# Redesigning a minibinder for a DUF3013 family protein

The surface covered by this binder combines acidic strands, short helical stretches and loops, with nonpolar side chains among the charges. It belongs to a DUF3013 family protein from an unclassified Enterococcus, and the sequence shown may be just one domain.

Target: MKKETMLDYLDKQIDKQLSEFDTAIDWDTRNHTIELMVRLFAENNAGETIDDSEGISSQEEIIEFEDGILFFNTEKGKQEPNPEDFLAVIPFDGKKGISKAVIDSVLVYLNDVLTDGLDDLLEFLNNPDKEFFELIWDEEEYKNVLKQAGTDLEIYLPYPSY

Starting binder, 69 residues: MSDLEKVKEWLVERFREVFEKEEWFSKIHRQFKKELEEKDLSEEEIDELIEFYRKLLKEYMELRRERRQ

Computed backbone of the complex, before any changes:
Amino acid sequence: MKKETMLDYLDKQIDKQLSEFDTAIDWDTRNHTIELMVRLFAENNAGETIDDSEGISSQEEIIEFEDGILFFNTEKGKQEPNPEDFLAVIPFDGKKGISKAVIDSVLVYLNDVLTDGLDDLLEFLNNPDKEFFELIWDEEEYKNVLKQAGTDLEIYLPYPSY
Amino acid sequence: MSDLEKVKEWLVERFREVFEKEEWFSKIHRQFKKELEEKDLSEEEIDELIEFYRKLLKEYMELRRERRQ
């Protein structure tokens, strides 16, 4: 019977907790990382296009913004990732794998980050007084979410084997 | 070349590189914040750089949307 891996669980929990957002998982077997990419879309809804008799025409402008979470296998990974390349880096011990609670907490907190981030992106695009846009991963807020995890902290999911 | 001009040139080159490689623009933001903290820039120079960054980011997000359609 095949044991559920951290990849299997991550994919399943993304469907449950990030269903409103565009996401992708990339497992780099060479560097022993699992990357969770997120993509925000912002629409310009300042007005509707007037339709002619042939059909509906939309001139919505859709802007894309990408970022990501890196799960880094400290057992097998040879070089630590550059933290500037990611929204957050989540290290895990490849021998033990990663706890279900860590995956759940990352996704719960990421949902909050992306929800606030989409609002910020829309304001940035439409308000010249908004000087910056960024997705904000606050390590202390993430740790607070993780502290609220219950007994699931003891349930570990293995890193996939080759 | 002044620190202001060096950062502007870096931003132009970095956005072009990230766009051509289809990498994430979010990486530029984090690197830009580090540049602002490490350089000896006046508040007026920082404001100018933020406006420059804002313009580039919006332009490149629109370009990426157009390329992917």
């Amino acid at each position: 019977m095949k044991k559920e891996t951290m990849l299997d669980y991550l994919d399943k929990q993304i469907d449950k907790q990030l269903s409103e957002f565009d996401t992708a998982i990339d497992w780099d077997t060479r560097n022993h990382t699992i990357e969770l990419m997120v993509r925000l879309f912002a629409e310009n809804n300042a007005g509707e296009t007037i339709d002619d008799s042939e059909g509906i025409s939309s001139q919505e402008e859709i802007i894309e913004f990408e970022d990501g979470i890196l799960f880094f296998n400290t057992e097998k990974g040879k070089q630590e990732p550059n933290p500037e390349d990611f929204l957050a880096v989540i290290p895990f011990d490849g021998k033990k794998g990663i706890s279900k609670a860590v995956i759940d907490s990352v996704l719960v907190y990421l949902n909050d980050v992306l929800t606030d981030g989409l609002d910020d992106l829309l304001e940035f695009l439409n308000n010249p007084d908004k000087e910056f846009f960024e997705l904000i991963w606050d390590e202390e807020e993430y740790k607070n979410v993780l502290k609220q995890a219950g007994t699931d902290l003891e349930i570990y999911l293995p890193y996939p084997s080759y | 070349m002044s620190d202001l001009e060096k950062v502007k040139e870096w931003l132009v080159e970095r956005f072009r590189e990230v766009f051509e490689k289809e990498e994430w623009f979010s990486k530029i933001h984090r690197q830009f914040k580090k540049e602002l903290e490490e350089k000896d820039l006046s508040e007026e120079e920082i404001d100018e750089l933020i406006e420059f960054y804002r313009k580039l980011l919006k332009e490149y997000m629109e370009l990426r949307r157009e390329r992917r359609q």

The binder's second helix meets target Asp67, Glu84 and Glu134. Its third helix runs past target Phe132 and Phe124 to the strand spanning Glu61 to Glu66.

All structures and binding effects here come from computation, not experiment. Each step makes substitutions in the parent, the best design so far, and is compared with it.

## Step 1: I50A + Y53H

With I50A + Y53H, predicted affinity is essentially unchanged. Binder Ile50 and Tyr53, in the third helix, both touch target Phe132. Ala50 keeps that contact but loses target Glu131, while His53 has no steady partner. Binder Leu36 now reaches Phe132, which may compensate, and hydrogen bonds shift nearby. The parent stays.

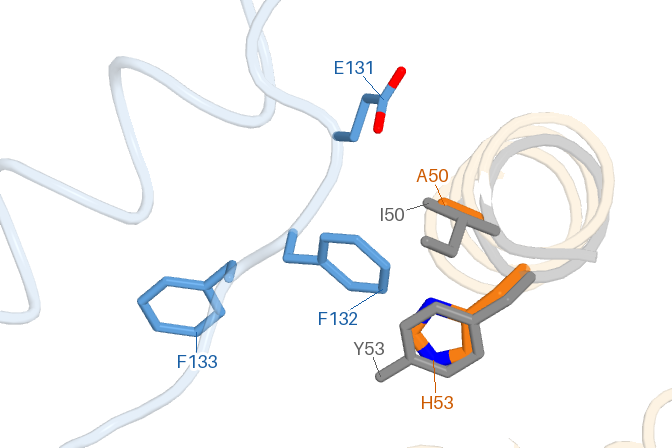
I50A + Y53H near target Glu131, Phe132 and Phe133, with old side chains gray, new ones orange and target residues blue. Each close-up shows one of several predicted models, with close polar atoms joined by dashes; only those that persist from model to model count as bonds in the text.

## Step 2: R68N

R68N scores below the parent and is dropped. Binder Arg68, near the end of the third helix, forms salt bridges with target Glu64 and Glu66, despite lying near the positive Arg39. The variant cannot be placed reliably, but a short, neutral asparagine presumably gives up more attraction than it relieves repulsion.

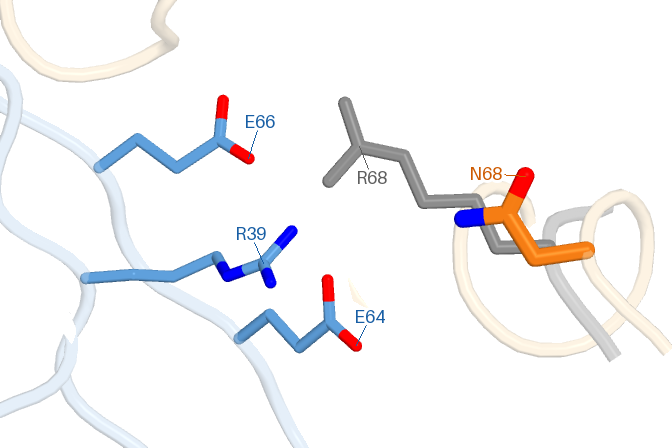
R68N with target Arg39, Glu64 and Glu66.

## Step 3: L57R

L57R comes out far behind in the prediction. Binder Leu57, midway along the third helix, rests against target Phe124. The variant has no dependable binding geometry; the likely problem is the cost of burying a charge among aromatic rings.

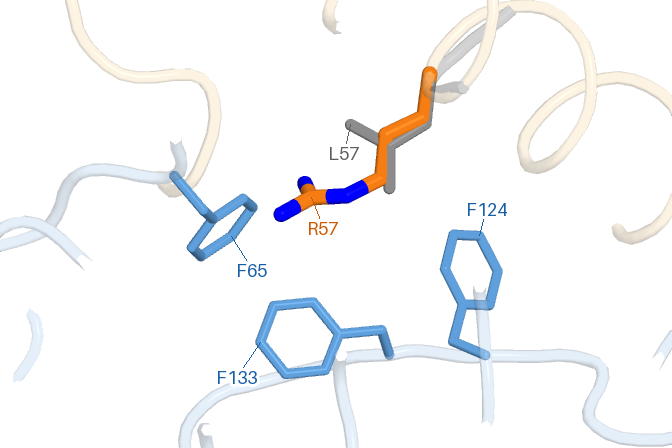
L57R laid onto the parent's pose, with target Phe65, Phe124 and Phe133.

## Step 4: M61R

Predicted affinity decreases sharply with M61R. One helical turn beyond Leu57, binder Met61 nestles among target Ile63, Phe65, Leu121 and Phe124. The arginine variant's placement is uncertain, but this oily patch probably suits a charge poorly, however acidic the surroundings. Neither arginine substitution is kept.

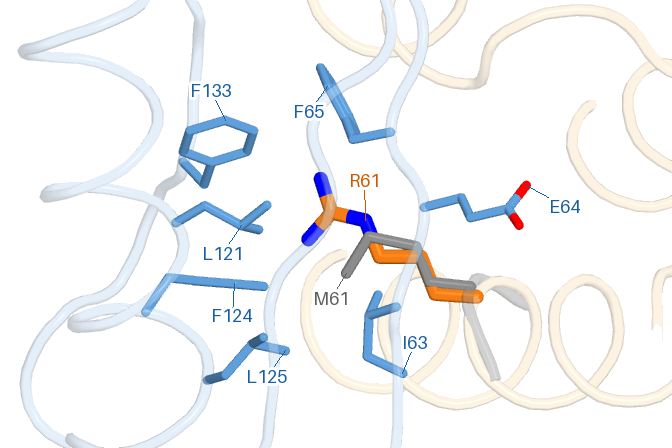
M61R laid onto the parent's pose, with target Ile63, Phe65, Leu121, Phe124 and their neighbors.

## Step 5: Y53H + R65K

Y53H + R65K scores about level with the parent, which remains in place. Binder His53 again loses target Phe132. Farther along the helix, Lys65 preserves the arginine's contacts with target Glu61 and Ile62, including the hydrogen bond to the Ile62 backbone, and adds Ile63. One long, positive side chain seems able to stand in for the other.

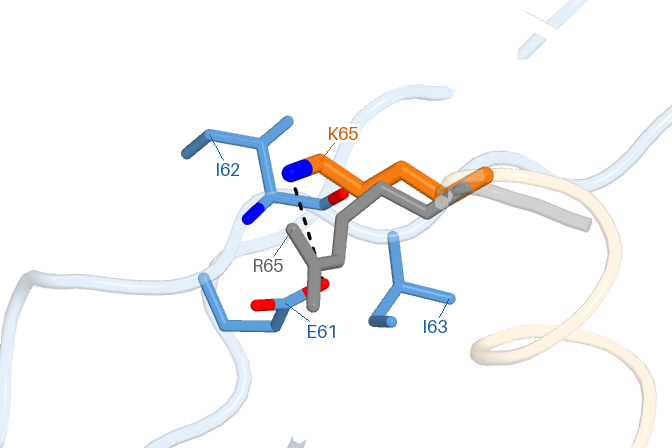
R65K with target Glu61, Ile62 and Ile63.

## Step 6: L57Y + R65K

L57Y + R65K scores far below the parent and is discarded. No trustworthy complex emerges to show what replaces binder Leu57's contact with target Phe124. Because Lys65 is tolerated in step 5, suspicion falls on Tyr57, whose hydroxyl may be buried without a partner, although that substitution is not tested alone.

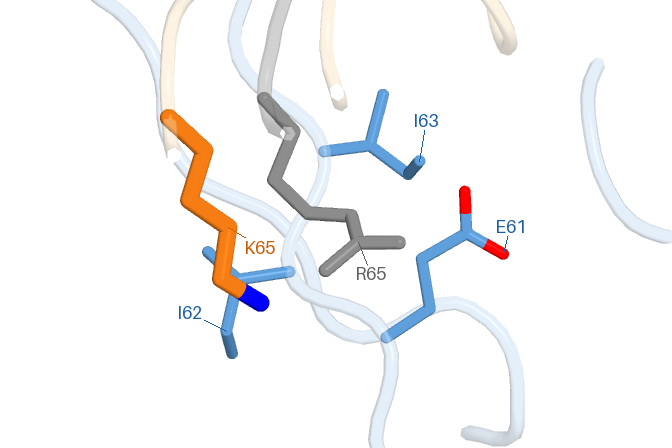
R65K with target Glu61, Ile62 and Ile63.

## Step 7: S26K + R54N

Predicted affinity decreases with S26K + R54N, so the parent stands. Binder Ser26, in the second helix, hydrogen-bonds to target Asp67 and the Glu66 backbone. Arg54, in the third, bonds to the backbone of target Phe124, Asn127 and Lys130. Lysine may be too long for the first site and asparagine too short for the second, but the variant's arrangement is unresolved and either could be responsible.

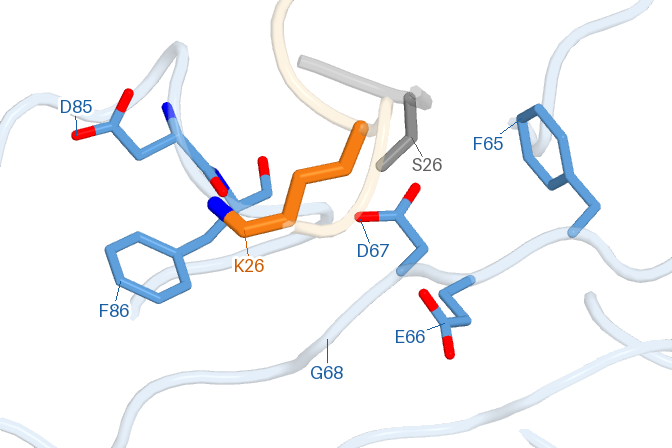
S26K laid onto the parent's pose, with target Phe65, Glu66, Asp67, Gly68, Asp85 and Phe86.

## Step 8: E23Y + Y53F

E23Y + Y53F falls far behind in the prediction and is set aside. Binder Glu23 lies in a loop with no lasting target contact, and phenylalanine retains the ring with which Tyr53 meets target Phe132. The variant yields no reliable placement, and the parent's contacts do not explain the loss.

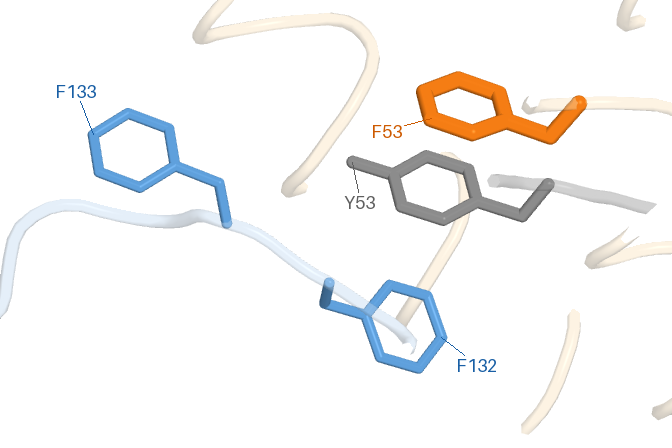
Y53F with target Phe132 and Phe133.

## Step 9: D47E + M61L

With D47E + M61L, predicted affinity increases greatly, and this design becomes the parent. In the binder's third helix, Asp47 sits close to the similarly charged target Glu131, whereas Glu47 has no steady contact. Leu61 stays nonpolar but keeps only target Ile63 among methionine's partners. Backbone hydrogen bonds also shift: binder Arg54 trades target Phe124 for Pro128, and Lys58 picks up Phe124. Reduced repulsion or better seating of the helix could explain the gain, but neither substitution is isolated.

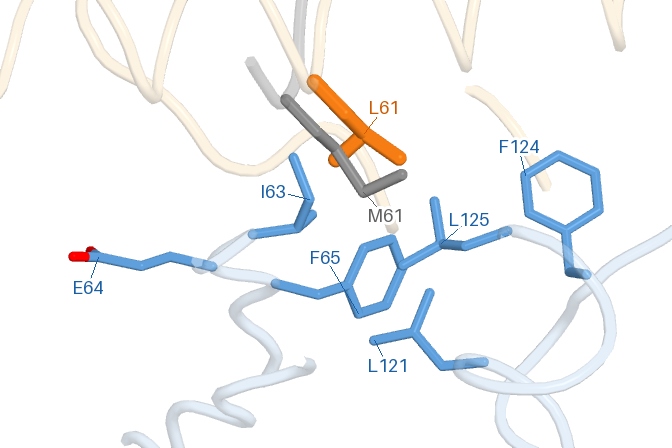
M61L with target Ile63, Glu64, Phe65, Leu121, Phe124 and Leu125.

## Step 10: S26P + H29F

S26P + H29F scores far below the new parent and is not kept. In the second helix, the substitutions remove the hydroxyl that binder Ser26 offers target Asp67 and the polar ring with which His29 bonds to target Glu134. Proline also lacks a backbone NH. Lost hydrogen bonds are a plausible cause, though the modelled complex is too uncertain to confirm it.

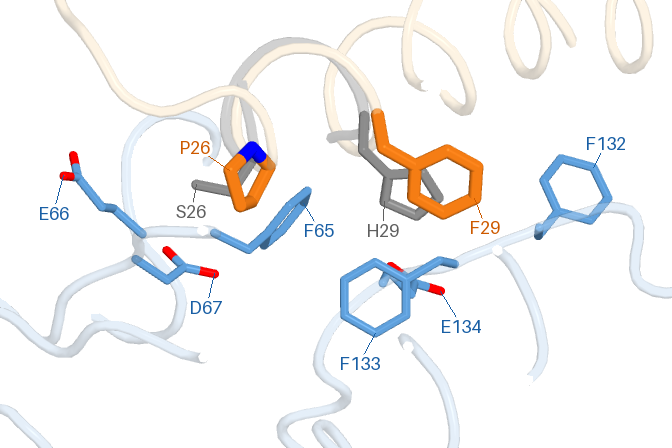
S26P + H29F with target Phe65, Glu66, Asp67, Phe132, Phe133 and Glu134.

## Step 11: L57F

L57F comes out ahead in the prediction and is carried forward. Where binder Leu57 touches only target Phe124, Phe57 also reaches Phe65 and Phe133. Binder Arg54 loses its hydrogen bond to the target Asn127 backbone, but fuller packing apparently outweighs this. Alongside the arginine and tyrosine variants, the result suggests a pocket that favors a large ring without polar groups.

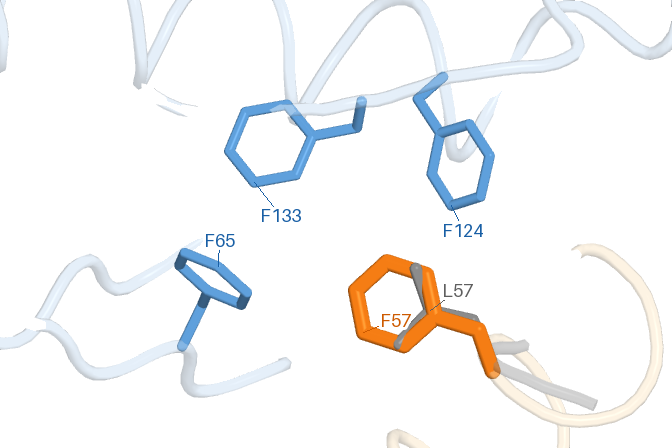
L57F with target Phe65, Phe124 and Phe133.

## Step 12: W24S + F57L

Predicted affinity decreases steeply with W24S + F57L, and the parent is retained. Binder Trp24, in the loop before the second helix, spreads over target Glu35, Met37, Glu66, Asp67, Gly68 and Phe86. Ser24 keeps only Glu66, hydrogen-bonding to its backbone. Leu57 gives up target Phe65 and Phe133, while binder Arg54 and Lys58 make a net gain in backbone hydrogen bonds. Undoing step 11 probably hurts; the serine's share is unknown.

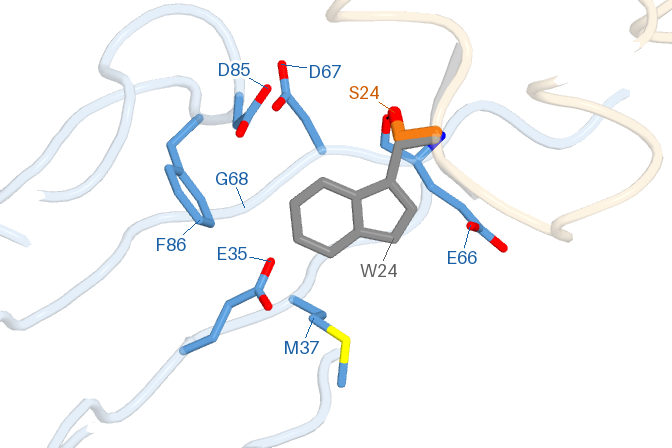
W24S with target Glu35, Met37, Glu66, Asp67, Gly68, Asp85 and Phe86.

## Step 13: K34Y + L61A

K34Y + L61A comes out far behind in the prediction and is dropped. Tyrosine cannot form binder Lys34's salt bridge from the second helix to target Glu84, and alanine may leave a gap where Leu61 meets target Ile63. Either could matter, and the variant has no well-defined placement to help distinguish them.

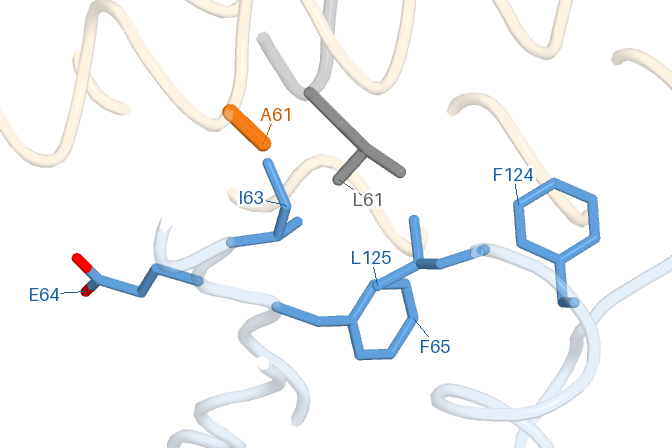
L61A with target Ile63, Glu64, Phe65, Phe124 and Leu125.

## Step 14: W24P + I50Y

W24P + I50Y scores above the parent and replaces it. Binder Pro24 touches only target Glu66, and Tyr50 takes over isoleucine's contact with target Phe132. Binder Phe32 loses Phe132, and Lys58 loses its bond to the Phe124 backbone. The contacts alone do not explain the gain; proline might stiffen the loop, or tyrosine might fit Phe132 better. Tryptophan's broad footprint appears dispensable, at least in this combination.

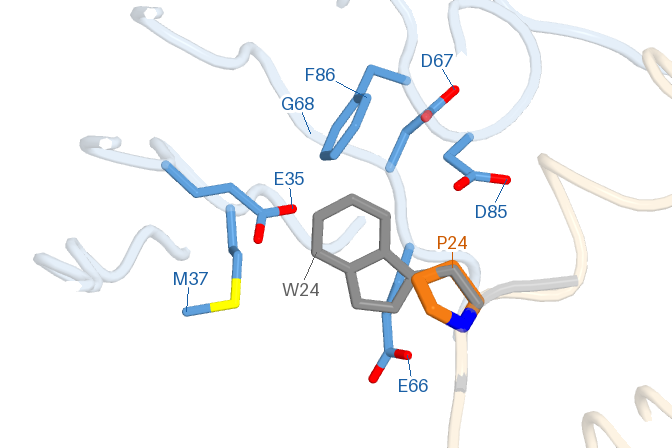
W24P with target Glu35, Met37, Glu66, Asp67, Gly68, Asp85 and Phe86.

## Step 15: R65Y

R65Y leaves predicted affinity about the same, so Arg65 stays. Binder Tyr65 still lies against target Glu61 and Ile62, losing Ile63 but gaining a hydrogen bond to the Glu60 backbone. Together with the lysine result, this suggests that lying along the strand matters more here than positive charge.

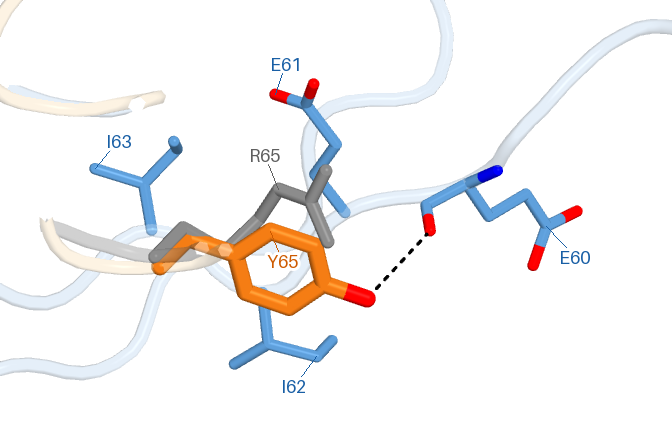
R65Y with target Glu60, Glu61, Ile62 and Ile63.

## Step 16: H29Y + F57L

H29Y + F57L scores far below the parent and is discarded. Binder Tyr29 still touches target Phe132 and Glu134 but lacks histidine's hydrogen bond to Glu134. Leu57 again loses target Phe65 and Phe133, while binder Arg54 adds contacts with the Phe124 backbone and Lys130. The loosened aromatic packing probably contributes, and the missing hydrogen bond may add to the cost.

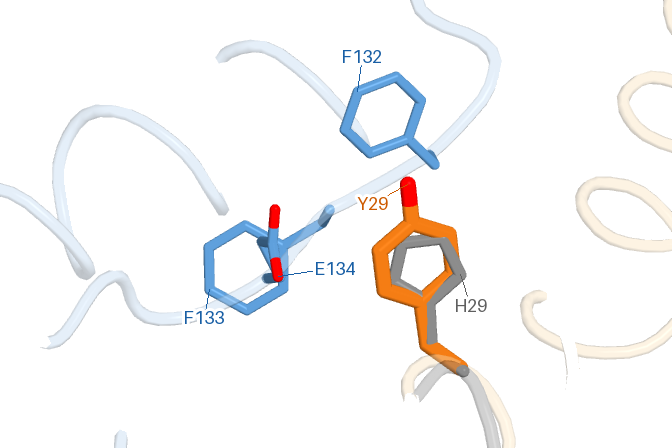
H29Y with target Phe132, Phe133 and Glu134.

## The final design

The best design, from step 14, carries W24P + D47E + I50Y + L57F + M61L. It comes out far ahead of the starting binder in the prediction, with a confidently modelled interface.

Final binder: MSDLEKVKEWLVERFREVFEKEEPFSKIHRQFKKELEEKDLSEEEIEELYEFYRKLFKEYLELRRERRQ

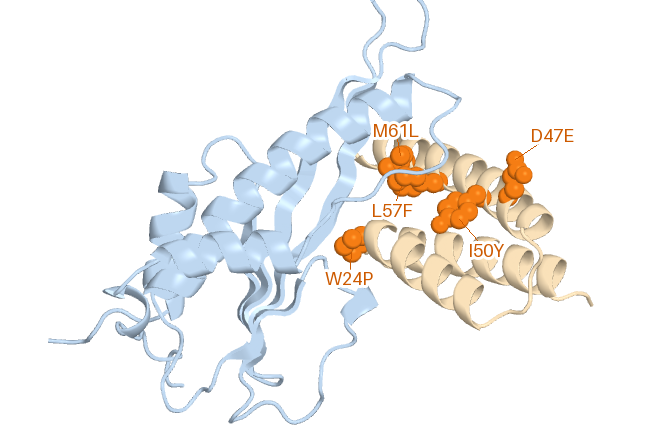
The final complex, with the target pale blue, the binder pale orange and side chains that differ from the start as orange spheres.

## What this target wants from a binder

The predictions favor a nonpolar center: phenylalanine at binder position 57, among target Phe65, Phe124 and Phe133, and leucine at 61, against target Ile63. Arginine at either position is strongly disfavored. Tyrosine at 57 and alanine at 61 also look risky, though both are tested only in pairs.

Around that center, the predictions favor keeping binder Arg68 for target Glu64 and Glu66. With less direct evidence, they support Ser26 for target Asp67, His29 for Glu134, Lys34 for Glu84 and Arg54 for the backbone around Pro128. Binder Arg30, Lys33 and Arg64 also form salt bridges but are never varied.

Binder positions 50, 53 and 65 appear more permissive. Pro24 with Tyr50, and Glu47 with Leu61, are favored as pairs. The predictions argue against putting polar groups in the center, removing the charges and hydrogen bonds around it, or placing an acid close to target Glu131, though that last point remains an inference.